User: A methionine sits on a helix amid the site this nanobody faces on a histidine phosphatase family protein from Candidatus Marsarchaeota group 2. How do substitutions in the binder fare there?

Target: MLVYCVRHAETEANVSNFFPTHDTKLTPRGYSQAEFLAGNLTGIGIEAIYSSPTVRTMETASIIASKLGINVTVEHRLREVELGELAGRSYVEIRSSDPFWYREYFTDEQKYGVEKFSDLMQRVVKFVEELASAGRRRVVLVTHLEPIRALVAAALGTHGEWIRRIRINNASITLLGYSAGSLRLYCVNWLPLKEYFEGQGL

Starting nanobody: QVQLQESGGGLVQAGGSLRLSCAASGSISSNSIMTWYRQAPGKQREWVATMNPSGRLYYASSVEGRFTLSRDNAKNTVYLQMNSLKPEDTAVYYCNLFADEEQYWGQGTQVTVSS

This is the structural model for those sequences.
């Protein structure tokens, strides 16, 4: 089975450096990104589109659906890592007061009530296994930064703080294969080269 | 909870017109996504048209130029105006609302286009 993982297109939260909420919308540039991305998913035999239950992922998925002519199915296991008390807060403020805030993903620390990265991996891998068991061949998953990192980590057979060094841009494609209980990486963070550095300070 | 009710389906001759309505119980958020799907007998459900929160409209290539989405906020209702109907448009039409992290489905309304 081939799994085309799409990170939702650019949002206002991405531009303003806030942790998103479920209501966070695409920017005008985000709509253009999603339209271009959708054009690259045509003619390759995609049979199903699954989306996280957020406005930003459903908007991105709807634009893909407009090019592919197939329906979007909501899948709650594709939601972003649960952020607990971080949700809707300024990323700049959190990083200044607690530069290791993300450590809670990988430890028993309970400062913010964030979801553990291993629990995130379990729920996204379980969904991929169910799709394979249902006989799916080529699917699109419209999801977020951390679920895509989780699938990359699962394919590498390990995880840790190092996974945060993997860049997954808005509107990028990460391609995985699933066969015989194993994930394989084909491509990580695909988009046109000019798009990697636009609208961000790297 | 939101409940959706489709109406305006029926039997029409080829080249005719119908207007489908999708009425929602309660307020439709400005952040909602409204989508029409259709399903012909023995076929997969197919996407027809979407209204995004920004007011952007997307249509399937098979219906573009013939079908028009609109909204009446005072009535909490979305419309699908279907013109120049073809026998291939025969299906059950479903309204879908995405709001507040949930999808809501209507019961469907039958559209039958005779030659």
């Amino acid at each position: 089975m081939l799994v085309y993982c799409v990170r939702h297109a650019e949002t206002e939260a991405n531009v303003s450096n806030f942790f998103p909420t479920h209501d966070t919308k695409l920017t005008p540039r985000g709509y253009s990104q999603a339209e271009f991305l959708a054009g690259n998913l045509t003619g390759i035999g995609i049979e199903a589109i699954y989306s996280s239950p957020t406005v930003r992922t459903m908007e991105t998925a709807s634009i893909i659906a407009s090019k592919l002519g197939i329906n979007v199915t909501v899948e709650h296991r594709l939601r972003e890592v649960e952020l607990g008390e971080l949700a809707g807060r300024s990323y700049v403020e959190i990083r200044s007061s607690d530069p290791f805030w993300y450590r809670e993903y990988f430890t028993d620390e309970q400062k913010y009530g964030v979801e553990k990265f291993s629990d995130l991996m379990q729920r996204v891998v379980k969904f991929v296994e169910e799709l394979a068991s249902a006989g799916r061949r080529r699917v699109v998953l419209v999801t977020h930064l951390e679920p895509i990192r989780a699938l990359v980590a699962a394919a590498l057979g390990t995880h840790g703080e190092w996974i945060r060094r993997i860049r997954i841009n808005n509107a990028s494609i990460t391609l995985l294969g699933y066969s015989a209980g194993s994930l394989r990486l084909y491509c990580v963070n695909w988009l046109p080269l000019k798009e990697y550095f636009e609208g961000q300070g790297l | 909870q939101v409940q959706l009710q489709e109406s305006g389906g029926g039997l029409v001759q080829a080249g005719g017109s119908l207007r489908l309505s999708c009425a929602a119980s309660g307020s439709i958020s400005s952040n909602s996504i409204m989508t029409w799907y259709r399903q012909a007998p023995g076929k997969q459900r197919e996407w027809v048209a979407t209204m995004n929160p920004s007011g952007r409209l997307y249509y399937a290539s098979s219906v573009e130029g013939r079908f028009t989405l609109s909204r009446d906020n005072a009535k909490n209702t979305v419309y699908l105006q279907m013109n120049s109907l073809k026998p291939e448009d025969t299906a059950v039409y479903y309204c879908n609302l995405f709001a507040d992290e949930e999808q809501y489905w209507g019961q469907g309304t039958q559209v039958t286009v005779s030659s």

Reply: Every structure and outcome here is a computed prediction, and none comes from an assay. Numbering is sequential along each chain, with no antibody scheme applied.

That methionine, the target's Met58, meets the binder's Ile33 in CDR1 and Phe98 in CDR3. The binder's CDR2 lies along the helices bearing the target's Tyr31, Glu35 and Ser66, while its framework Tyr37 and Trp47 reach the loop around the target's Gly69 and Asn71.

User: What does A99K, in CDR3, do to the starting design?

Reply: It brings a predicted gain and becomes the running best. Neither alanine nor lysine touches the target steadily, so any benefit is probably indirect. New hydrogen bonds appear elsewhere, from the binder's Asn52 to the target's Ser62, and from the binder's Gln103 to the backbone of the target's Val72 and Val74.

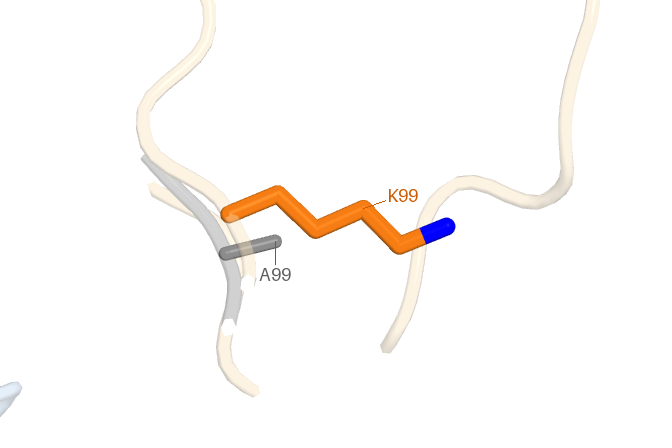
A99K is shown with the old side chain gray and the new one orange; target residues, blue in the close-ups, are too distant to be drawn here. Throughout, dashed lines are the polar contacts of just the one model drawn; some don't hold up in repeat predictions, and the text doesn't count them.

User: And F98W, next door?

Reply: This candidate is far less likely to bind, by the model. The binder's Phe98 rests against the target's Pro53, Thr54, Val55, Met58 and Val74, a largely nonpolar patch. With tryptophan, the model cannot place the binder reliably, so excess bulk is only a guess at the cause.

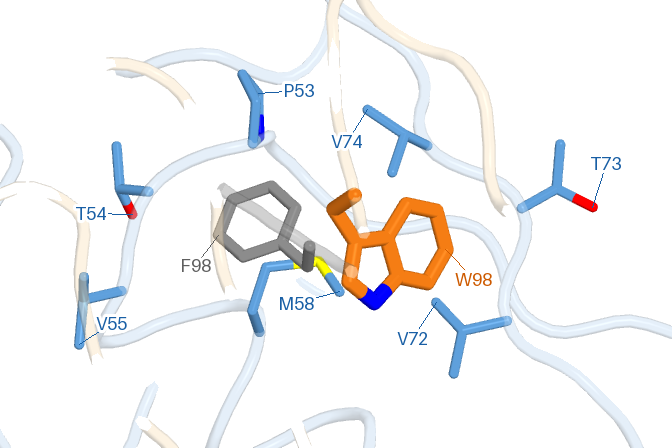
F98W is shown with the target's Pro53, Thr54, Val55, Met58 and Val74.

User: How does T50K fare in CDR2?

Reply: Predicted affinity decreases sharply. The binder's Thr50 only grazes the target's Ser62, and the lysine candidate yields no trustworthy arrangement of the complex. A long, charged side chain may be hard to accommodate against this helix.

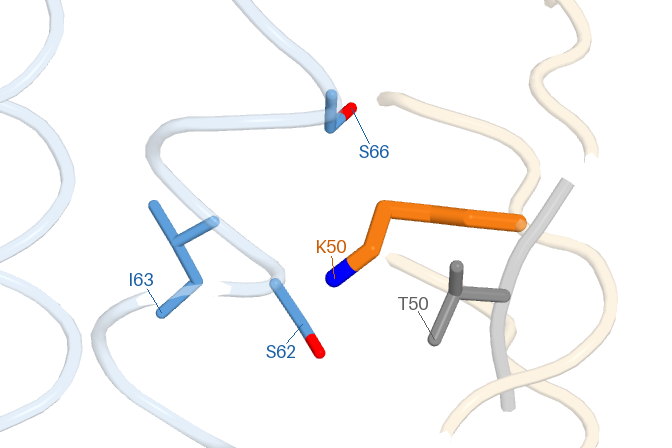
T50K is shown with the target's Ser62, Ile63 and Ser66.

User: What about leucine at position 98, F98L?

Reply: It underperforms the running best in silico by a wide margin. Leucine keeps the target's Pro53 and Met58 but gives up Thr54, Val55 and Val74. The binder's Ile33 and Pro53 pick up the target's Val55, while its Tyr37 loses the target's Asn71. Being hydrophobic seems insufficient without the ring's reach.

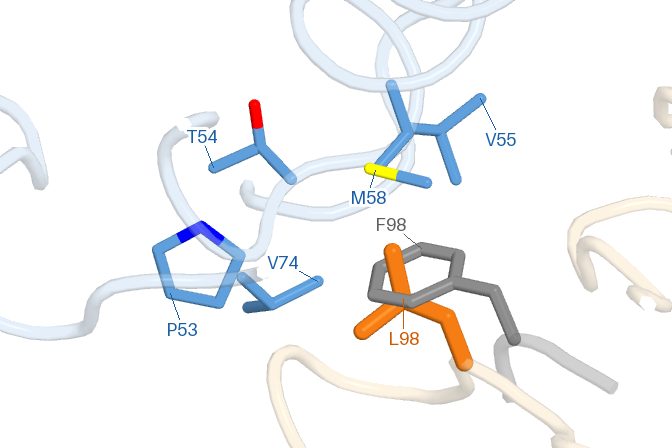
F98L is shown with the target's Pro53, Thr54, Val55, Met58 and Val74.

User: What happens with Y58L in CDR2?

Reply: Predicted affinity increases, and the running best now carries A99K+Y58L. The binder's Tyr58 hydrogen-bonds to the target's Glu35 and lies against Ile63 and Ser66. Leucine gives up Glu35, keeps Ile63 and Ser66, and adds Ser62. The binder's Ser54 also loses its hold on the target's Tyr31. A compact nonpolar fit against the helix apparently outweighs those lost hydrogen bonds.

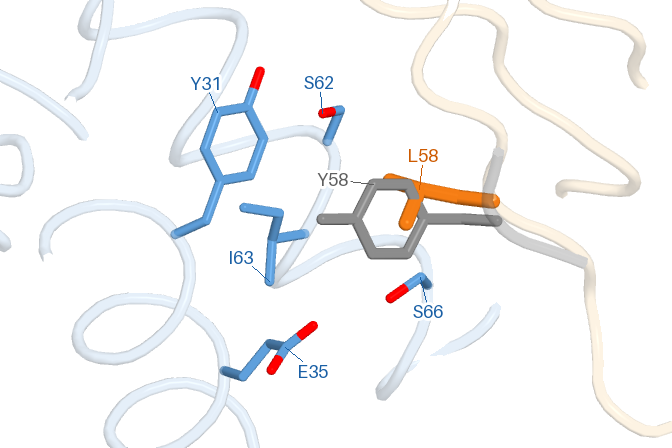
Y58L is shown with the target's Glu35, Ser62, Ile63 and Ser66.

User: How does S30A compare, in CDR1?

Reply: Predicted affinity is essentially unchanged, so the running best keeps its serine. Either residue merely brushes the target's Lys25, which suggests that the hydroxyl contributes little.

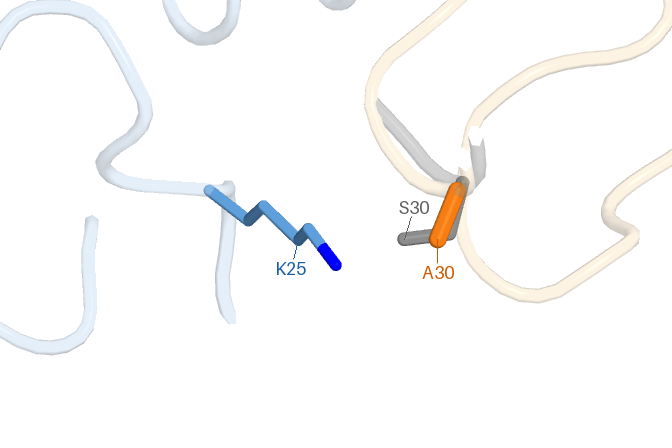
S30A is shown with the target's Lys25.

User: And R56S, in CDR2?

Reply: That is a predicted loss. Both arginine and serine touch the target's Tyr31, but farther away, the binder's Tyr37 and Gln103 lose hydrogen bonds to the target's Val72 backbone, and the binder's Trp47 loses its backbone bond to the target's Gly69. Removing a positive charge near the target's Glu35 might matter, although the salt bridge that Arg56 makes there in the starting design is not evident in the running best.

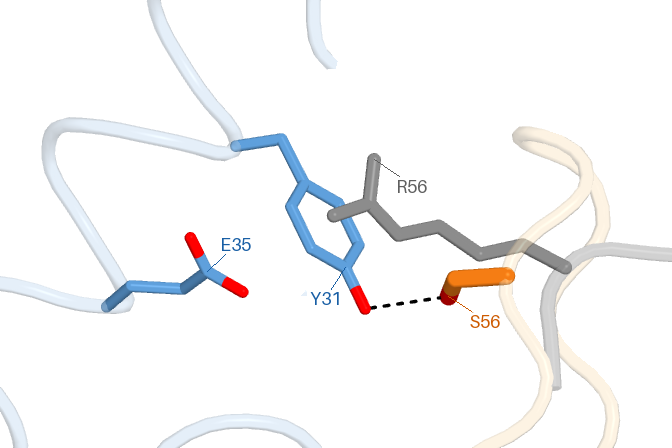
R56S is shown with the target's Tyr31 and Glu35.

User: What does F98M give?

Reply: A large predicted loss. Like leucine, methionine holds the target's Pro53 and Met58 but misses Thr54 and Val74. The framework contacts also rearrange, with the backbone of the binder's Arg45 and Trp47 bonding to the target's Asn71 as the binder's Tyr37 releases the target's Val72. A flexible chain seems a poor replacement for a flat ring.

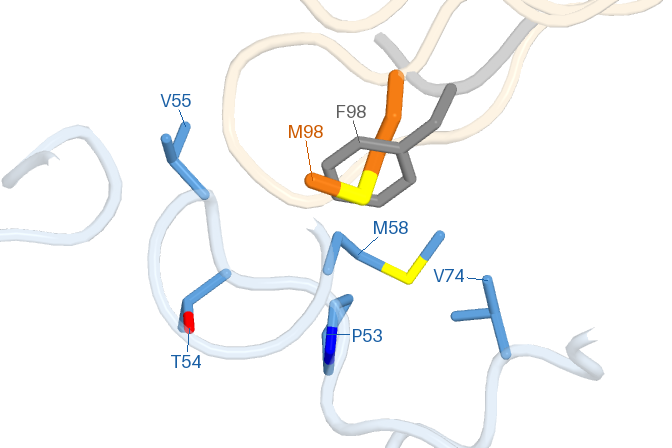
F98M is shown with the target's Pro53, Thr54, Met58 and Val74.

User: How about N52Y, in CDR2?

Reply: By the model, it is much less likely to bind. The binder's Asn52 hydrogen-bonds to the target's Ser62, whereas tyrosine leans on Ser62 and Ile63 and bonds to the Ile63 backbone. Meanwhile, the binder's Leu58 loses the target's Ser62, and its Trp47 loses the target's Ala65 and the backbone bond to Gly69. The ring may make its own contacts by displacing its neighbors.

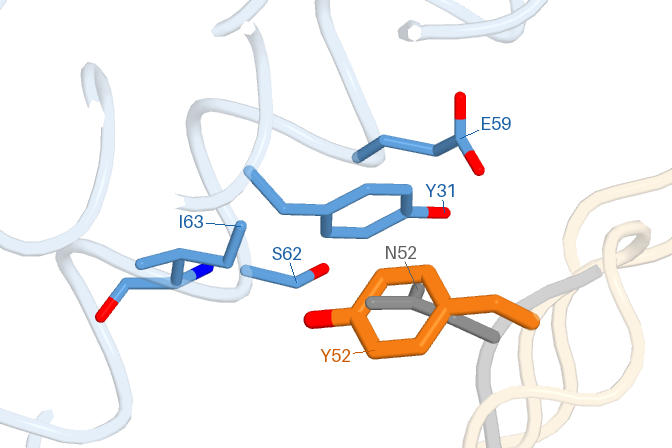
N52Y is shown with the target's Tyr31, Glu59, Ser62 and Ile63.

User: What is the effect of N31P in CDR1?

Reply: Predicted affinity decreases steeply. The binder's Asn31 hydrogen-bonds to the target's Asp23 and Lys25. Proline touches both, along with Val55, but its side chain cannot form such bonds, and it constrains the loop. The binder's Tyr37 and Trp47 also lose their bonds to the target's backbone. This charged loop of the target appears to need a polar partner.

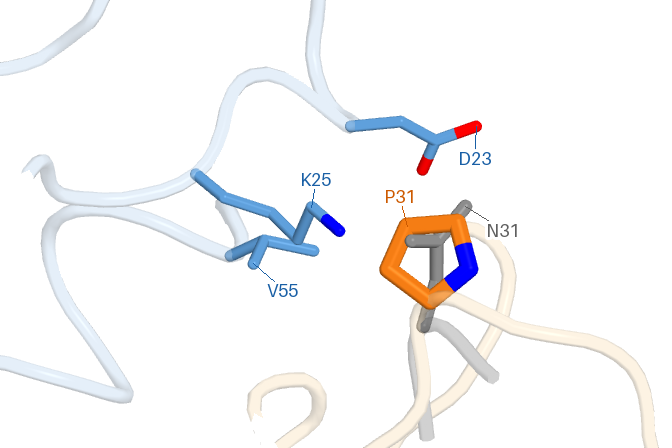
N31P is shown with the target's Asp23, Lys25 and Val55.

User: And F98W again, now that Y58L is present?

Reply: It again underperforms heavily in silico. This time the model places the tryptophan, which covers the target's His22, Pro53, Thr54, Val55 and Met58 but misses Val74. Leucine and methionine miss Val74 too, so spanning the patch from Pro53 to Val74 may be what sets phenylalanine apart.

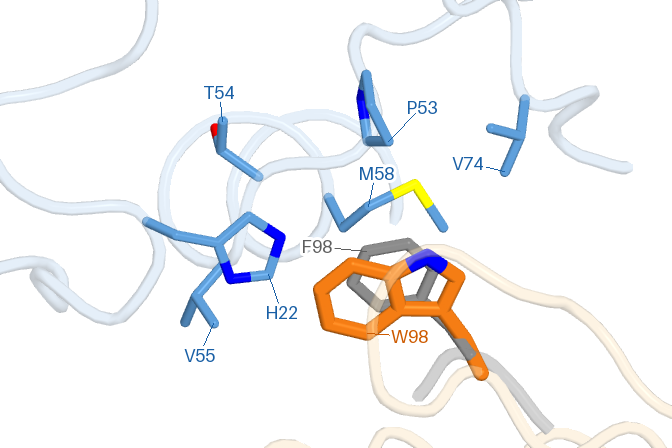
F98W is shown with the target's His22, Pro53, Thr54, Val55, Met58 and Val74.

User: What does Q103E do in CDR3?

Reply: The predicted loss is large. The binder's Gln103 hydrogen-bonds to the backbone of the target's Val72 and Val74, while glutamate only rests against Val74. The binder's Tyr37 and Trp47 lose their bonds to the target's backbone as well. Glutamine's amide can both donate and accept hydrogen bonds, but a carboxylate only accepts, which probably suits this strand edge poorly.

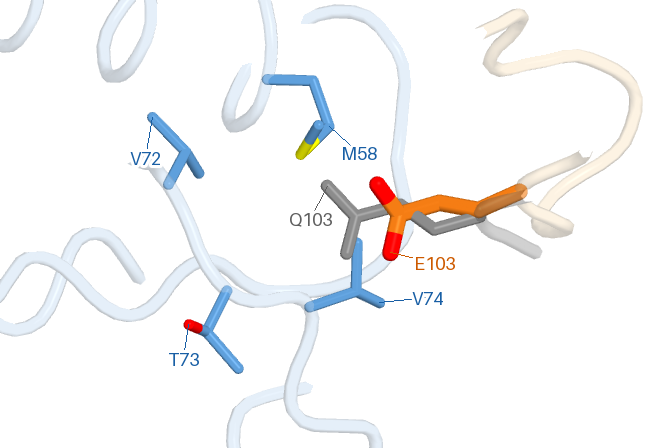
Q103E is shown with the target's Val72, Thr73 and Val74.

User: How does S54R fare in CDR2?

Reply: It outperforms the running best in silico and is carried forward, giving A99K+Y58L+S54R. The binder's Ser54 scarcely reaches the target's Lys25. Arginine lies along that lysine and forms a salt bridge with the target's Glu12, and the binder's Phe98 picks up the target's Val55. The likely benefit is a long side chain reaching an acidic partner beyond serine's range.

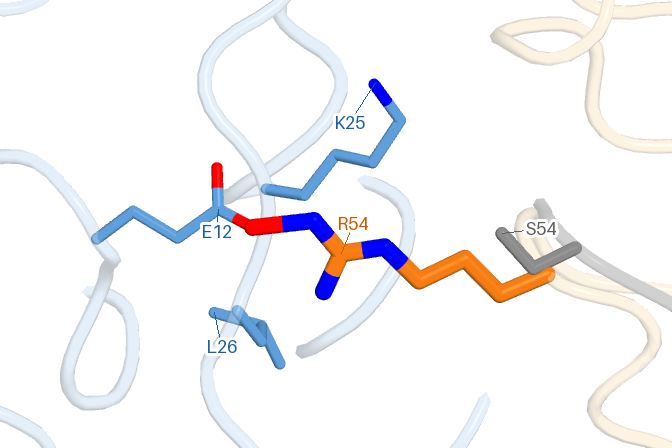
S54R is shown with the target's Glu12, Lys25 and Leu26.

User: What about T50F?

Reply: The model rates this candidate less likely to bind. Threonine and phenylalanine both touch the target's Ser62, but with the ring present, the binder's Leu58 loses that serine and the binder's Asn52 moves its hydrogen bond from Ser62 to the target's Glu59. Together with the lysine result, this suggests little spare room at binder position 50.

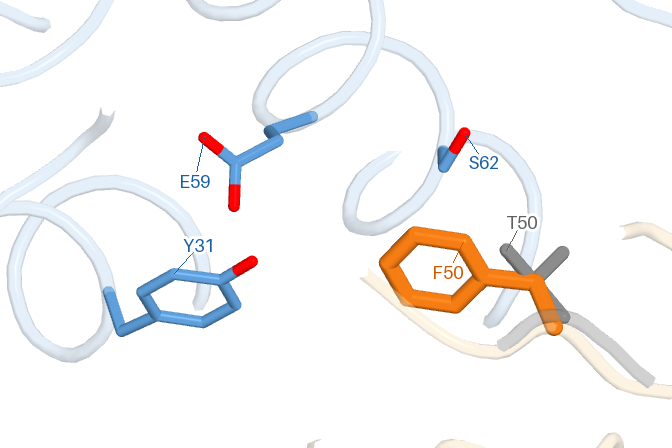
T50F is shown with the target's Tyr31, Glu59 and Ser62.

User: And E101V, in CDR3?

Reply: Predicted affinity decreases greatly. The binder's Glu101 hydrogen-bonds to the target's His22 and, through its backbone, to His76. Valine still touches His22 but makes neither bond, and the binder's Arg56 loses its salt bridge to the target's Glu35, which is present in the running best. A hydrogen-bond acceptor seems to suit His22 better than a nonpolar branch does.

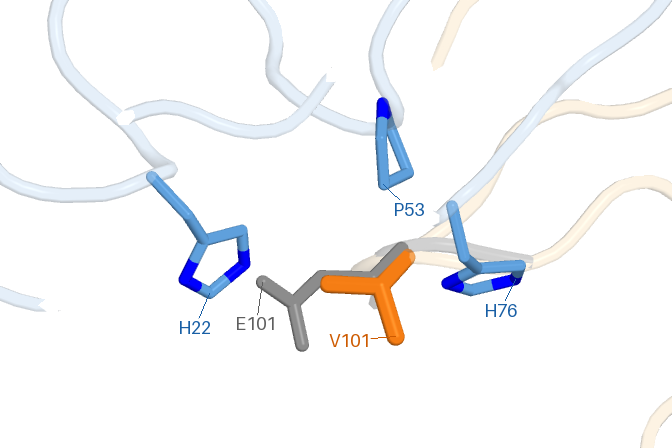
E101V is shown with the target's His22, Pro53 and His76.

User: Which design comes out best overall?

Reply: The one carrying A99K+Y58L+S54R. It is far more likely to bind than the starting nanobody, by the model, and its interface is predicted with confidence.

Final nanobody: QVQLQESGGGLVQAGGSLRLSCAASGSISSNSIMTWYRQAPGKQREWVATMNPRGRLLYASSVEGRFTLSRDNAKNTVYLQMNSLKPEDTAVYYCNLFKDEEQYWGQGTQVTVSS

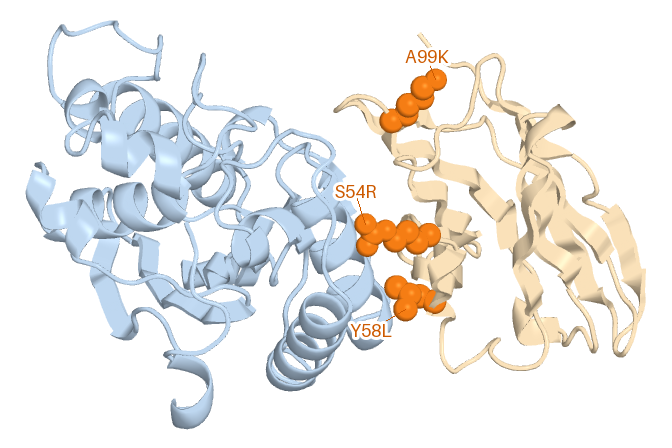
The final complex is shown with the target pale blue, the binder pale orange, and the side chains that differ from the start as orange spheres.

User: So what does this target want from a binder?

Reply: The predictions favor phenylalanine at binder position 98, covering the target's patch from Pro53 and Met58 to Val74. Around it they favor matched polar groups: the binder's Asn31 for the target's Asp23 and Lys25, its Glu101 for the target's His22, and its Gln103 for the backbone of the target's Val72 and Val74.

In CDR2, they favor the binder's compact Thr50, Asn52 and Leu58 against the helix bearing the target's Ser62, with arginines at 54 and 56 facing the target's Glu12 and Glu35. Lysine is preferred to alanine at binder position 99, though no direct contact explains why.

They disfavor tryptophan, leucine or methionine at binder position 98, larger side chains at 50 or 52, serine at 56, and the loss of hydrogen bonding at 31, 101 or 103. Many of the weaker candidates also loosen the binder's Tyr37 or Trp47 from the target's backbone at Val72 and Gly69, so the predictions favor substitutions that leave these framework contacts in place.